# Minibinder variants against a Streptomyces integration host factor-like protein

## The target surface

The binder covered a surface made up of the target's N-terminal tail, the helix that follows it, and an arginine-rich patch of helix and loop residues from further along the chain. The target was an integration host factor-like helix-two turn-helix domain-containing protein from an unclassified Streptomyces, and the sequence used may represent one domain of it.

Target sequence: MAMPVLTPAQRAEARRKAAAVRKERGELMAALKTGSLPLAALLERDDAVVGRIRLRRLVESLPGIGSVRAERLLAKLDISETRRIQGLGPNQRARLLALSPVRNGNRSGSVSLTGVGSR

The binder was a 67-residue miniprotein with three helices.

Starting binder sequence: SPKSFPEQWADLAEEADGLIRDIKSPELRRLAMSHFEDFLRNPRESEAEQLETLENFIEEAVVFAQQ

Folding the sequences together gives this model.
């Protein structure tokens, strides 16, 4: 069977759609890196923008995690680096989420007891 | 910072692979995947041609996913 031939209009529209997906995916990865988007929030999306992201790229985009640490984390979890988010089972999703738990409203600051001044 | 050729190639190949796998028609999906795998085994000579071919796979898969 021969592949269907696209018209110029079809190619132009497809190019625009693909560019929009790439832009949104890049923005999501940047937001993960800065910590402004929690991983749990990203994984709530069940669409192809998120679903086709490779786990290696996702883990490398978490705050403070570079390629070496990402490789170690995926190996520790026994998840292939080429696995996509859409190919994760529920247990693998839960393990991935444990790497970057959603913050509760609790403040992380405890009062330092070592700084009690003498009067 | 600008992506290198290997990075651009990997990004586009990842996108094409995902889009082709999302094609609903099993016949079109199998044909598109076969053509994509043939390209991966025998890339075009120039880097620019390889990136353009990957863009064409993406464009075709976007259209085929609507069918």

All structures and binding outcomes described here were predicted by computer, and none was measured experimentally. Each mutant was made from and compared with the parent, meaning the best design up to that point. Mutations always refer to the binder.

## Binder helices 1 and 3 along the target's first helix

The double mutant L12E, E15N had reduced predicted binding, and the starting design remained the parent. Both mutations lay in binder helix 1, where one replaced a hydrophobic side chain with an acid and the other replaced an acid with a shorter, neutral amide. Neither design could be placed reliably on the target, so contacts offered no explanation, and the effects of the two mutations could not be separated.

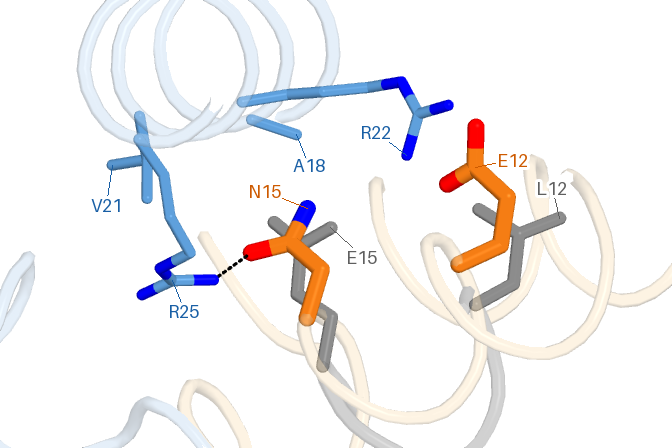
The L12E and E15N sites with target Ala18, Val21, Arg22 and Arg25, showing old side chains in gray, new ones in orange and target residues in blue. Only one of the repeated predictions is pictured each time, with dashes for its possible hydrogen bonds; the discussion ignores those that don't recur across predictions.

E59L, in helix 3, made the modelled interaction far stronger. Whereas the parent had no dependable position on the target, the mutant settled with binder Leu59 against target Ala14 and Arg15. Alanine's methyl group and the hydrocarbon stem of arginine can form a nonpolar surface even within a positively charged helix, which probably explains why leucine suited this spot better than glutamate. The mutant became the parent.

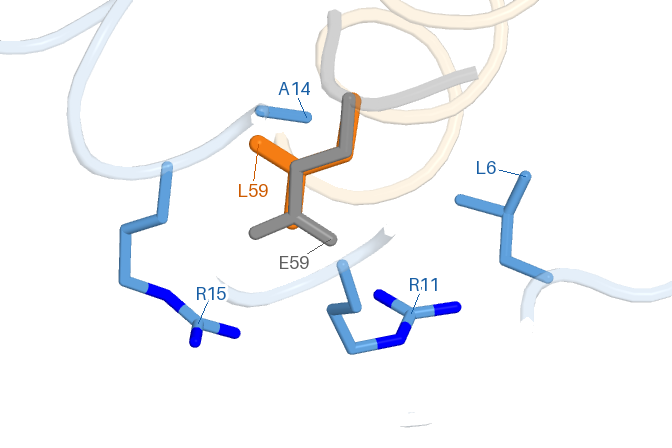
E59L with target Leu6, Arg11, Ala14 and Arg15.

## The target's N-terminal tail and adjoining helix

With H35N, in helix 2, predicted binding improved. Binder His35 had rested against target Met3, which the smaller Asn35 only grazed. Elsewhere, binder Ala32 came into contact with Met3, and binder Leu19 with target Arg52. Removing the ring may have let the binder sit more favorably as a whole, since the new contacts formed away from the mutated residue. H35N was carried forward.

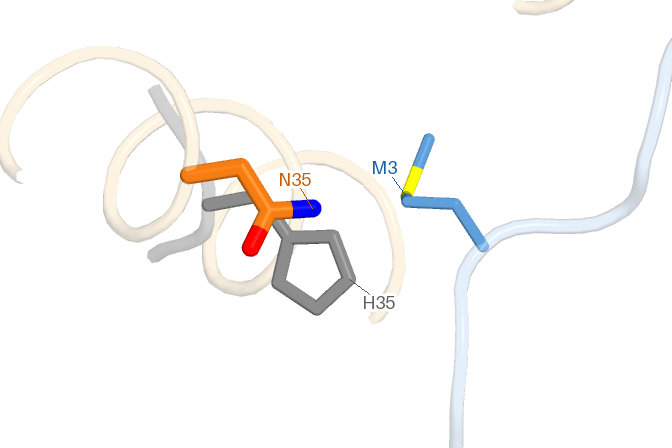
H35N with target Met3.

L59E, which put the original glutamate back, greatly reduced predicted binding and was not kept. In the parent, binder Leu59 lay against target Arg11, Ala14 and Arg15, but the mutant had no reliable binding geometry, even with Asn35 present. Neighboring arginines might seem to invite an acid, yet the result suggested that this position met their nonpolar stems, where a carboxylate would be costly to bury.

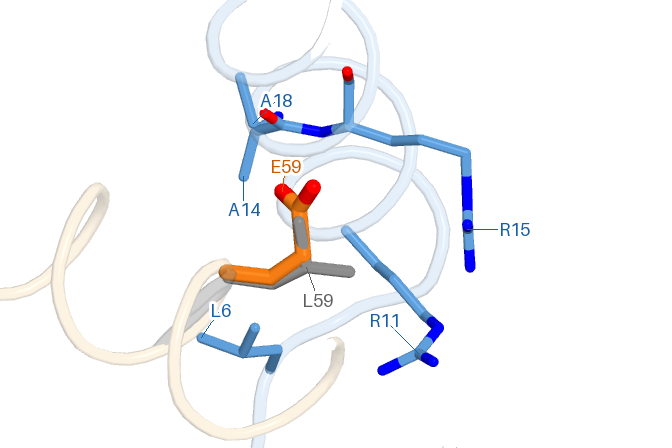
L59E, overlaid on the parent's pose, with target Leu6, Arg11, Ala14, Arg15 and Ala18.

The helix 3 mutation E60T strengthened the modelled interaction and was retained. Binder Glu60 had contacted target Leu6, whereas Thr60 lay against target Met3. Binder Asn35 and Phe57 also closed around Met3, while binder Leu31 and Phe64 lost contact with it and binder Leu28 left target Pro4. A short, uncharged side chain with a methyl group plausibly suited this hydrophobic tail, although the rearrangement around it may also have contributed.

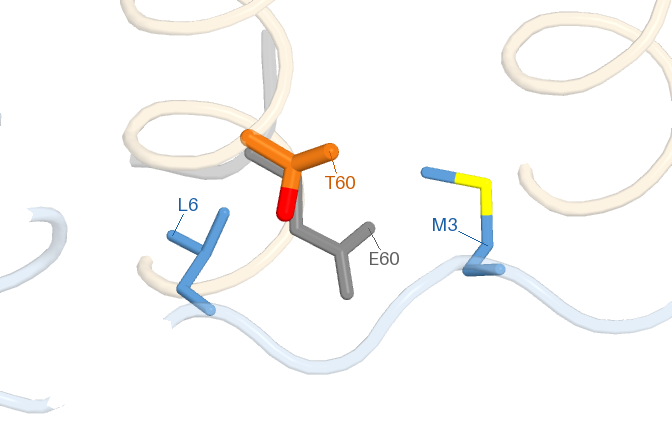
E60T with target Met3 and Leu6.

V62I and A65L, introduced together in helix 3, improved predicted binding. Binder Val62 had contacted target Ala14 and Lys17, and the larger Ile62 kept these partners while also reaching Ala18. Binder Ala65 had no consistent partner, and Leu65 made only glancing contact with target Arg52. Broader nonpolar coverage of the target was a plausible cause, but neither mutation was tested alone. Both passed into the parent.

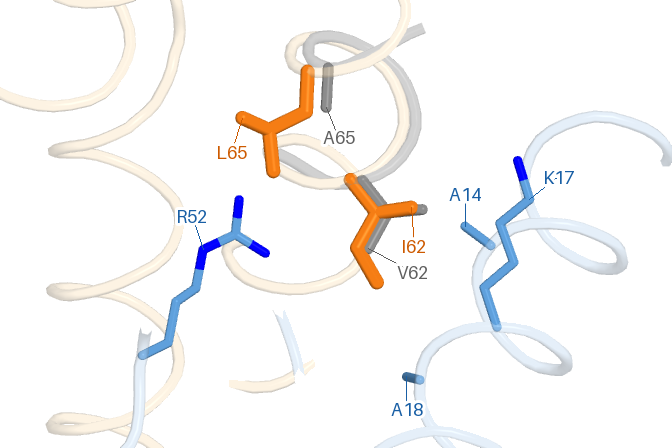
V62I and A65L with target Ala14, Lys17, Ala18 and Arg52.

## The arginine-rich patch and the neighboring helix face

E14D, in helix 1, left predicted binding essentially unchanged and was not adopted. Binder Glu14 had lain against target Arg54 and formed salt bridges with Arg54, Arg56 and Arg57. The shorter Asp14 stayed with Arg54 but traded the others for a salt bridge and a backbone hydrogen bond to target Arg84. That arginine also paired with binder Asp17 and lost its links to binder Gly18 and Asp22. The cluster of flexible arginines appeared able to accommodate either acid by exchanging partners.

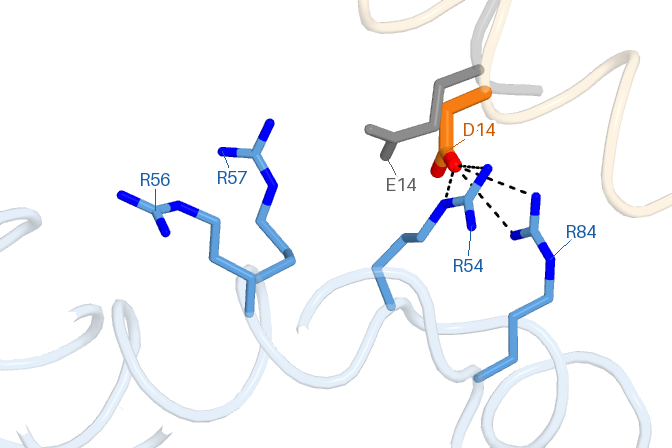
E14D with target Arg54, Arg56, Arg57 and Arg84.

After I58Y, in helix 3, the modelled interaction was far weaker, and the parent was kept. Binder Ile58 had only brushed target Ala18 and Arg22, whereas Tyr58 pressed against both and hydrogen-bonded to Arg22. Hydrogen bonds also appeared between binder Glu14 and target Arg54, through the backbone, and between binder Gln66 and target Lys17. However, binder Glu15 no longer lay along Arg22, and binder Asp11 and Glu14 lost their salt bridges to target Arg57. The bulky ring may have made its own contacts by displacing more valuable ones on helix 1.

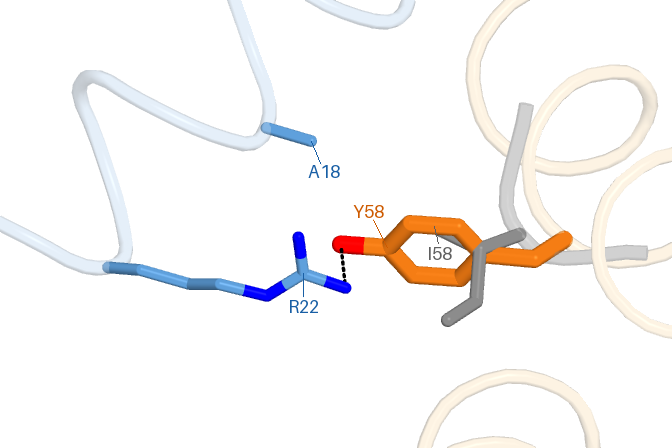
I58Y with target Ala18 and Arg22.

L19R, in helix 1, sharply reduced predicted binding and was discarded. Binder Leu19 had provided a nonpolar surface for target Arg52, and Arg19 instead brought a positive charge close to it. Binder Asp22 lost its close fit against Arg52 and its salt bridge to target Arg84, which also gave up its hydrogen bond with binder Gly18 and paired with binder Asp17. Charge repulsion and the loss of hydrophobic contact were the likely causes.

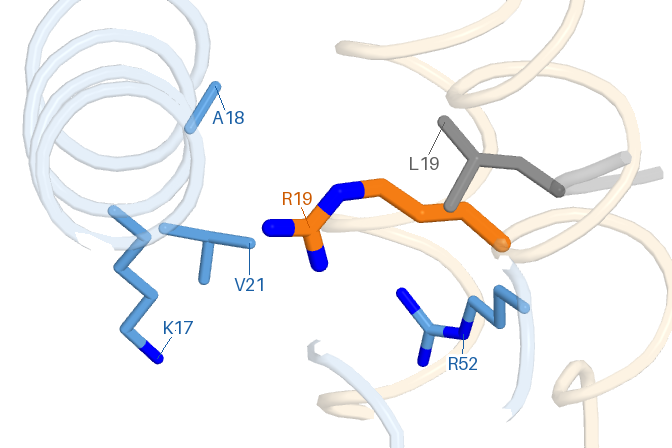
L19R with target Lys17, Ala18, Val21 and Arg52.

## The binder's C-terminal end

Q66E made no appreciable difference to the modelled interaction, so glutamine stayed. Binder Gln66 had been in marginal contact with target Lys17, and Glu66 formed a salt bridge with it. An ion pair at the end of a helix is often mobile and well hydrated, which may be why this one added so little.

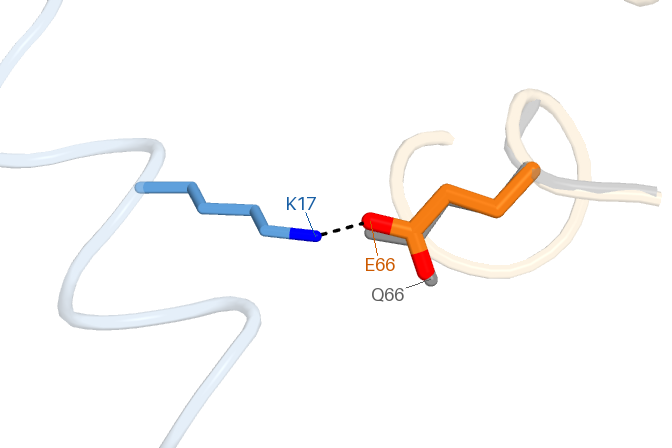
Q66E with target Lys17.

With F64V, predicted binding was about the same, and the parent was retained. Binder Val64 contacted target Pro4, as Phe64 had. Along the target's tail, binder Leu31 shifted from Met1 to Ala2 and Met3, binder Leu28 reached Met1, and binder Asn35 lost its hold on the Met1 backbone and on Met3. The tail seemed able to adopt a comparable arrangement without the aromatic ring.

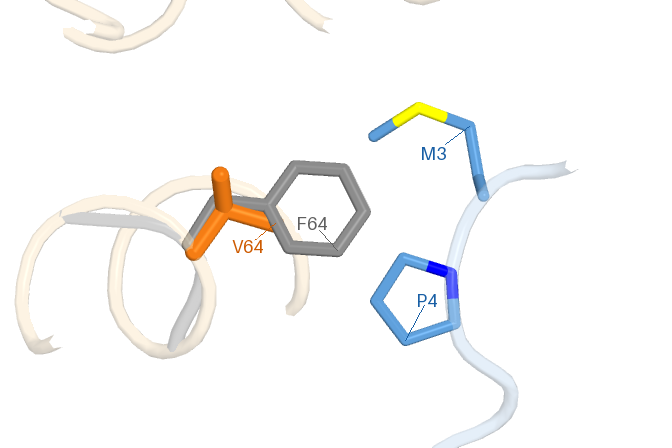
F64V with target Met3 and Pro4.

## Binder positions near target Arg84 and Arg11

The helix 1 mutant R21S showed no real change in predicted binding and did not replace the parent. Binder Arg21 had sat near the like charges of target Arg54 and Arg84. Ser21 removed that apparent conflict and only skimmed Arg84, while binder Glu14 gained a backbone hydrogen bond to Arg54 and binder Val63 lost contact with target Gln10. The repulsion was probably mild, perhaps because a long side chain could turn its charge toward solvent.

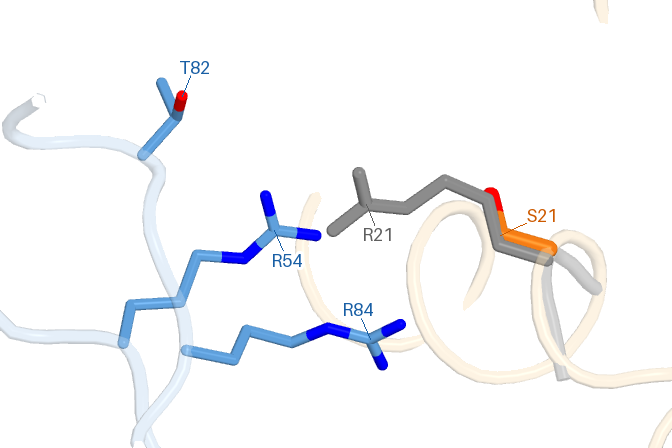
R21S with target Arg54, Thr82 and Arg84.

L59D weakened the modelled interaction severely, and leucine was kept. The contacts of binder Leu59 with target Arg11, Ala14 and Arg15 gave way to a complex too uncertain to interpret. Aspartate thus behaved like glutamate, supporting the inference that this site favored a nonpolar side chain over an acid of either length.

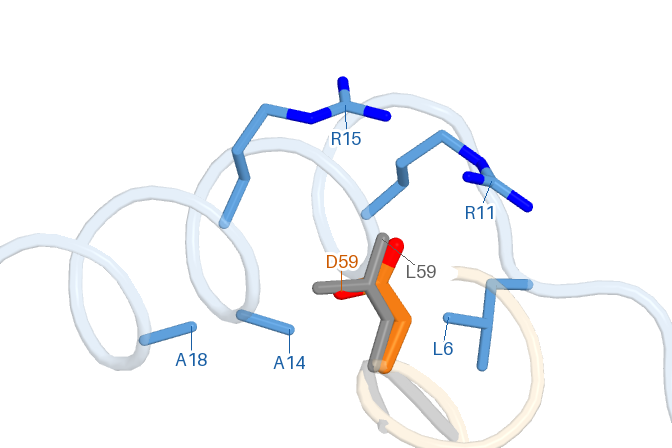
L59D, overlaid on the parent's pose, with target Leu6, Arg11, Ala14, Arg15 and Ala18.

R21K left the modelled interaction about as strong as before and was not carried forward. Binder Lys21 remained near the positive charge of target Arg54 but, unlike Arg21, was not close to Arg84. Since lysine and serine gave similar outcomes, charge at this position appeared to matter little.

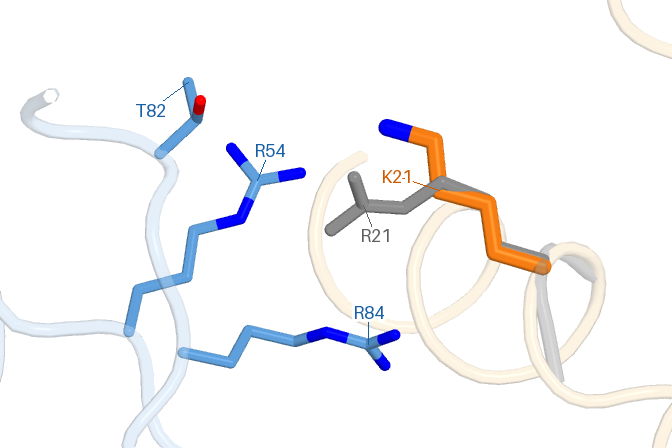
R21K with target Arg54, Thr82 and Arg84.

When R21A was combined with N56H, predicted binding was largely unchanged, and neither mutation was kept. Binder Ala21 removed the positive charge and made light contact with target Arg84, and binder Glu14 gained a backbone hydrogen bond to target Arg54. In helix 3, the hydrogen bond from binder Asn56 to target Arg11 was replaced by faint contacts of His56 with target Met3, Pro4, Leu6 and Arg11. Both mutations may have been neutral, although opposing effects could not be excluded.

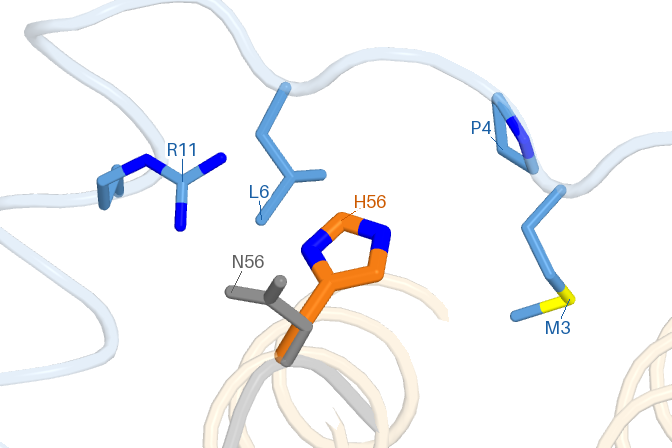
N56H with target Met3, Pro4, Leu6 and Arg11.

The pair G18W and V63I greatly reduced predicted binding and was set aside. Binder Gly18 had made a backbone hydrogen bond to target Arg84, whereas Trp18 lay against Arg52, Arg84 and Gln86. Binder Glu14 gained a salt bridge to Arg84, but those from binder Asp11 and Glu14 to target Arg57, and from binder Asp17 to target Arg54, were lost. Binder Ile63 kept the contacts of Val63 with target Leu6 and Gln10 and added Ala14. Crowding of the charged network by tryptophan seemed the likelier cause, but no single mutant tested this.

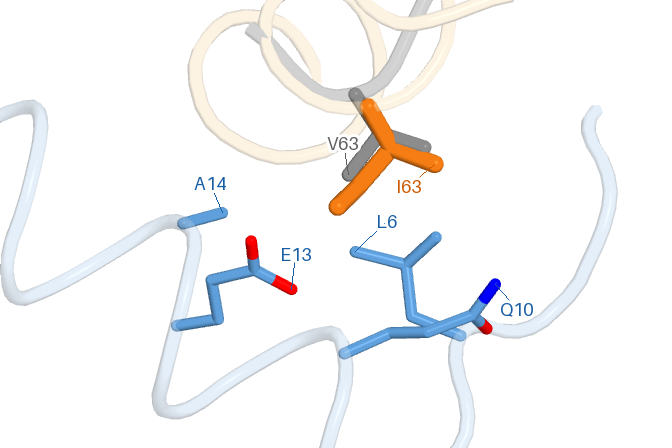
V63I with target Leu6, Gln10, Glu13 and Ala14.

## Around target Arg22

E55F, in helix 3, made the modelled interaction much weaker and was not retained. Binder Glu55 had formed a salt bridge with target Arg22, and with phenylalanine in its place the binder could no longer be positioned reliably. This suggested an important charge pair, although the bulk of the ring could also have been responsible.

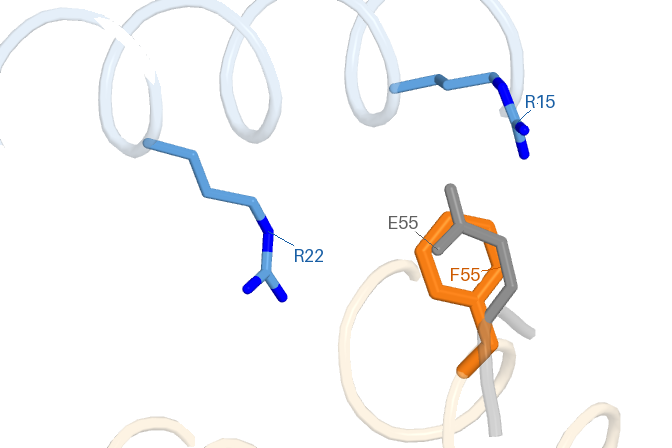
E55F with target Arg15 and Arg22.

For I58V, predicted binding stayed level with that of the parent, which was kept. Binder Val58, like Ile58, only lightly contacted target Ala18 and Arg22. Set beside the tyrosine result, this implied that the position could lose a little volume but had no room for a large ring.

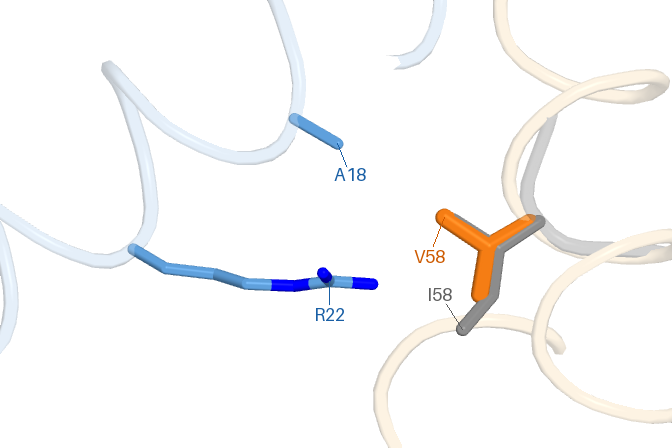
I58V with target Ala18 and Arg22.

E15Q, in helix 1, reduced predicted binding and was not adopted. Binder Glu15 had lain along target Arg22 and formed a salt bridge with it. Gln15 contacted target Ala18 and Arg22, hydrogen-bonding to Arg22 and to the Ala18 backbone. Binder Leu12, Arg21 and Leu28 gained contacts with target Arg22, the Thr82 backbone and Met1, respectively, while binder Ala32 and Asn35 lost contacts with the tail. Because glutamine is close to glutamate in size, the missing charge was the most likely cause.

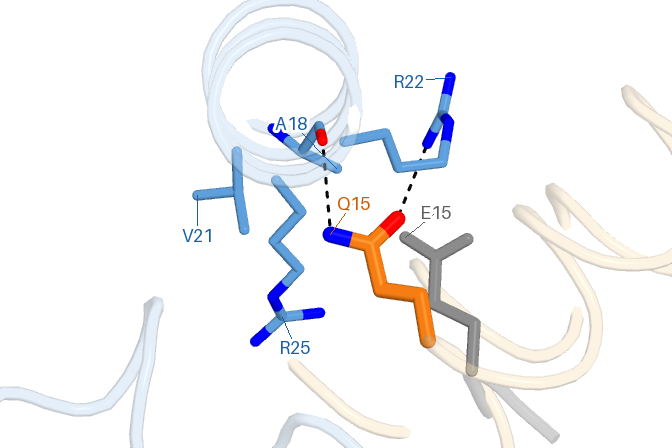
E15Q with target Ala18, Val21, Arg22 and Arg25.

## The whole interface

The best design in the series carried H35N, E59L, E60T, V62I and A65L. Its predicted binding was far stronger than that of the starting design, and its interface was modelled with confidence.

Final binder sequence: SPKSFPEQWADLAEEADGLIRDIKSPELRRLAMSNFEDFLRNPRESEAEQLETLENFILTAIVFLQQ

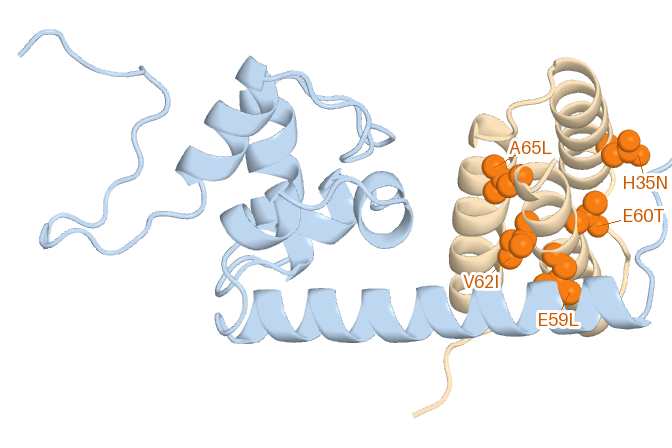
The final complex, with the target in pale blue, the binder in pale orange and the side chains that differ from the starting design as orange spheres.

The predictions favored a nonpolar face on binder helix 3, laid along the target's first helix. Binder Leu59 had the clearest support, accompanied by Ile62 and Val63, although the benefit of Ile62 was seen only together with Leu65. The target's tail favored uncharged partners, with compact Asn35 and Thr60 on the binder joining Ala32 and Phe57 around target Met3.

Around this face, the predictions favored acids that could reach the target's arginines. Binder Glu15 and Glu55 paired with target Arg22, and replacing either weakened the modelled interaction. Binder Asp11, Glu14, Asp17 and Asp22 engaged the patch of target Arg52, Arg54, Arg56, Arg57 and Arg84. Of these acids only position 14 was varied, and it also accepted aspartate. Binder Leu19 supplied a hydrophobic contact for target Arg52.

The binder features disfavored by the predictions were an acid at position 59, arginine at 19, a neutral amide at 15, and an aromatic ring at 55, 58 or, less certainly, 18. The substitutions tried at positions 21, 64 and 66 made little difference. Extra contacts alone did not ensure stronger predicted binding, particularly when they came at the expense of the salt bridges made by binder helix 1.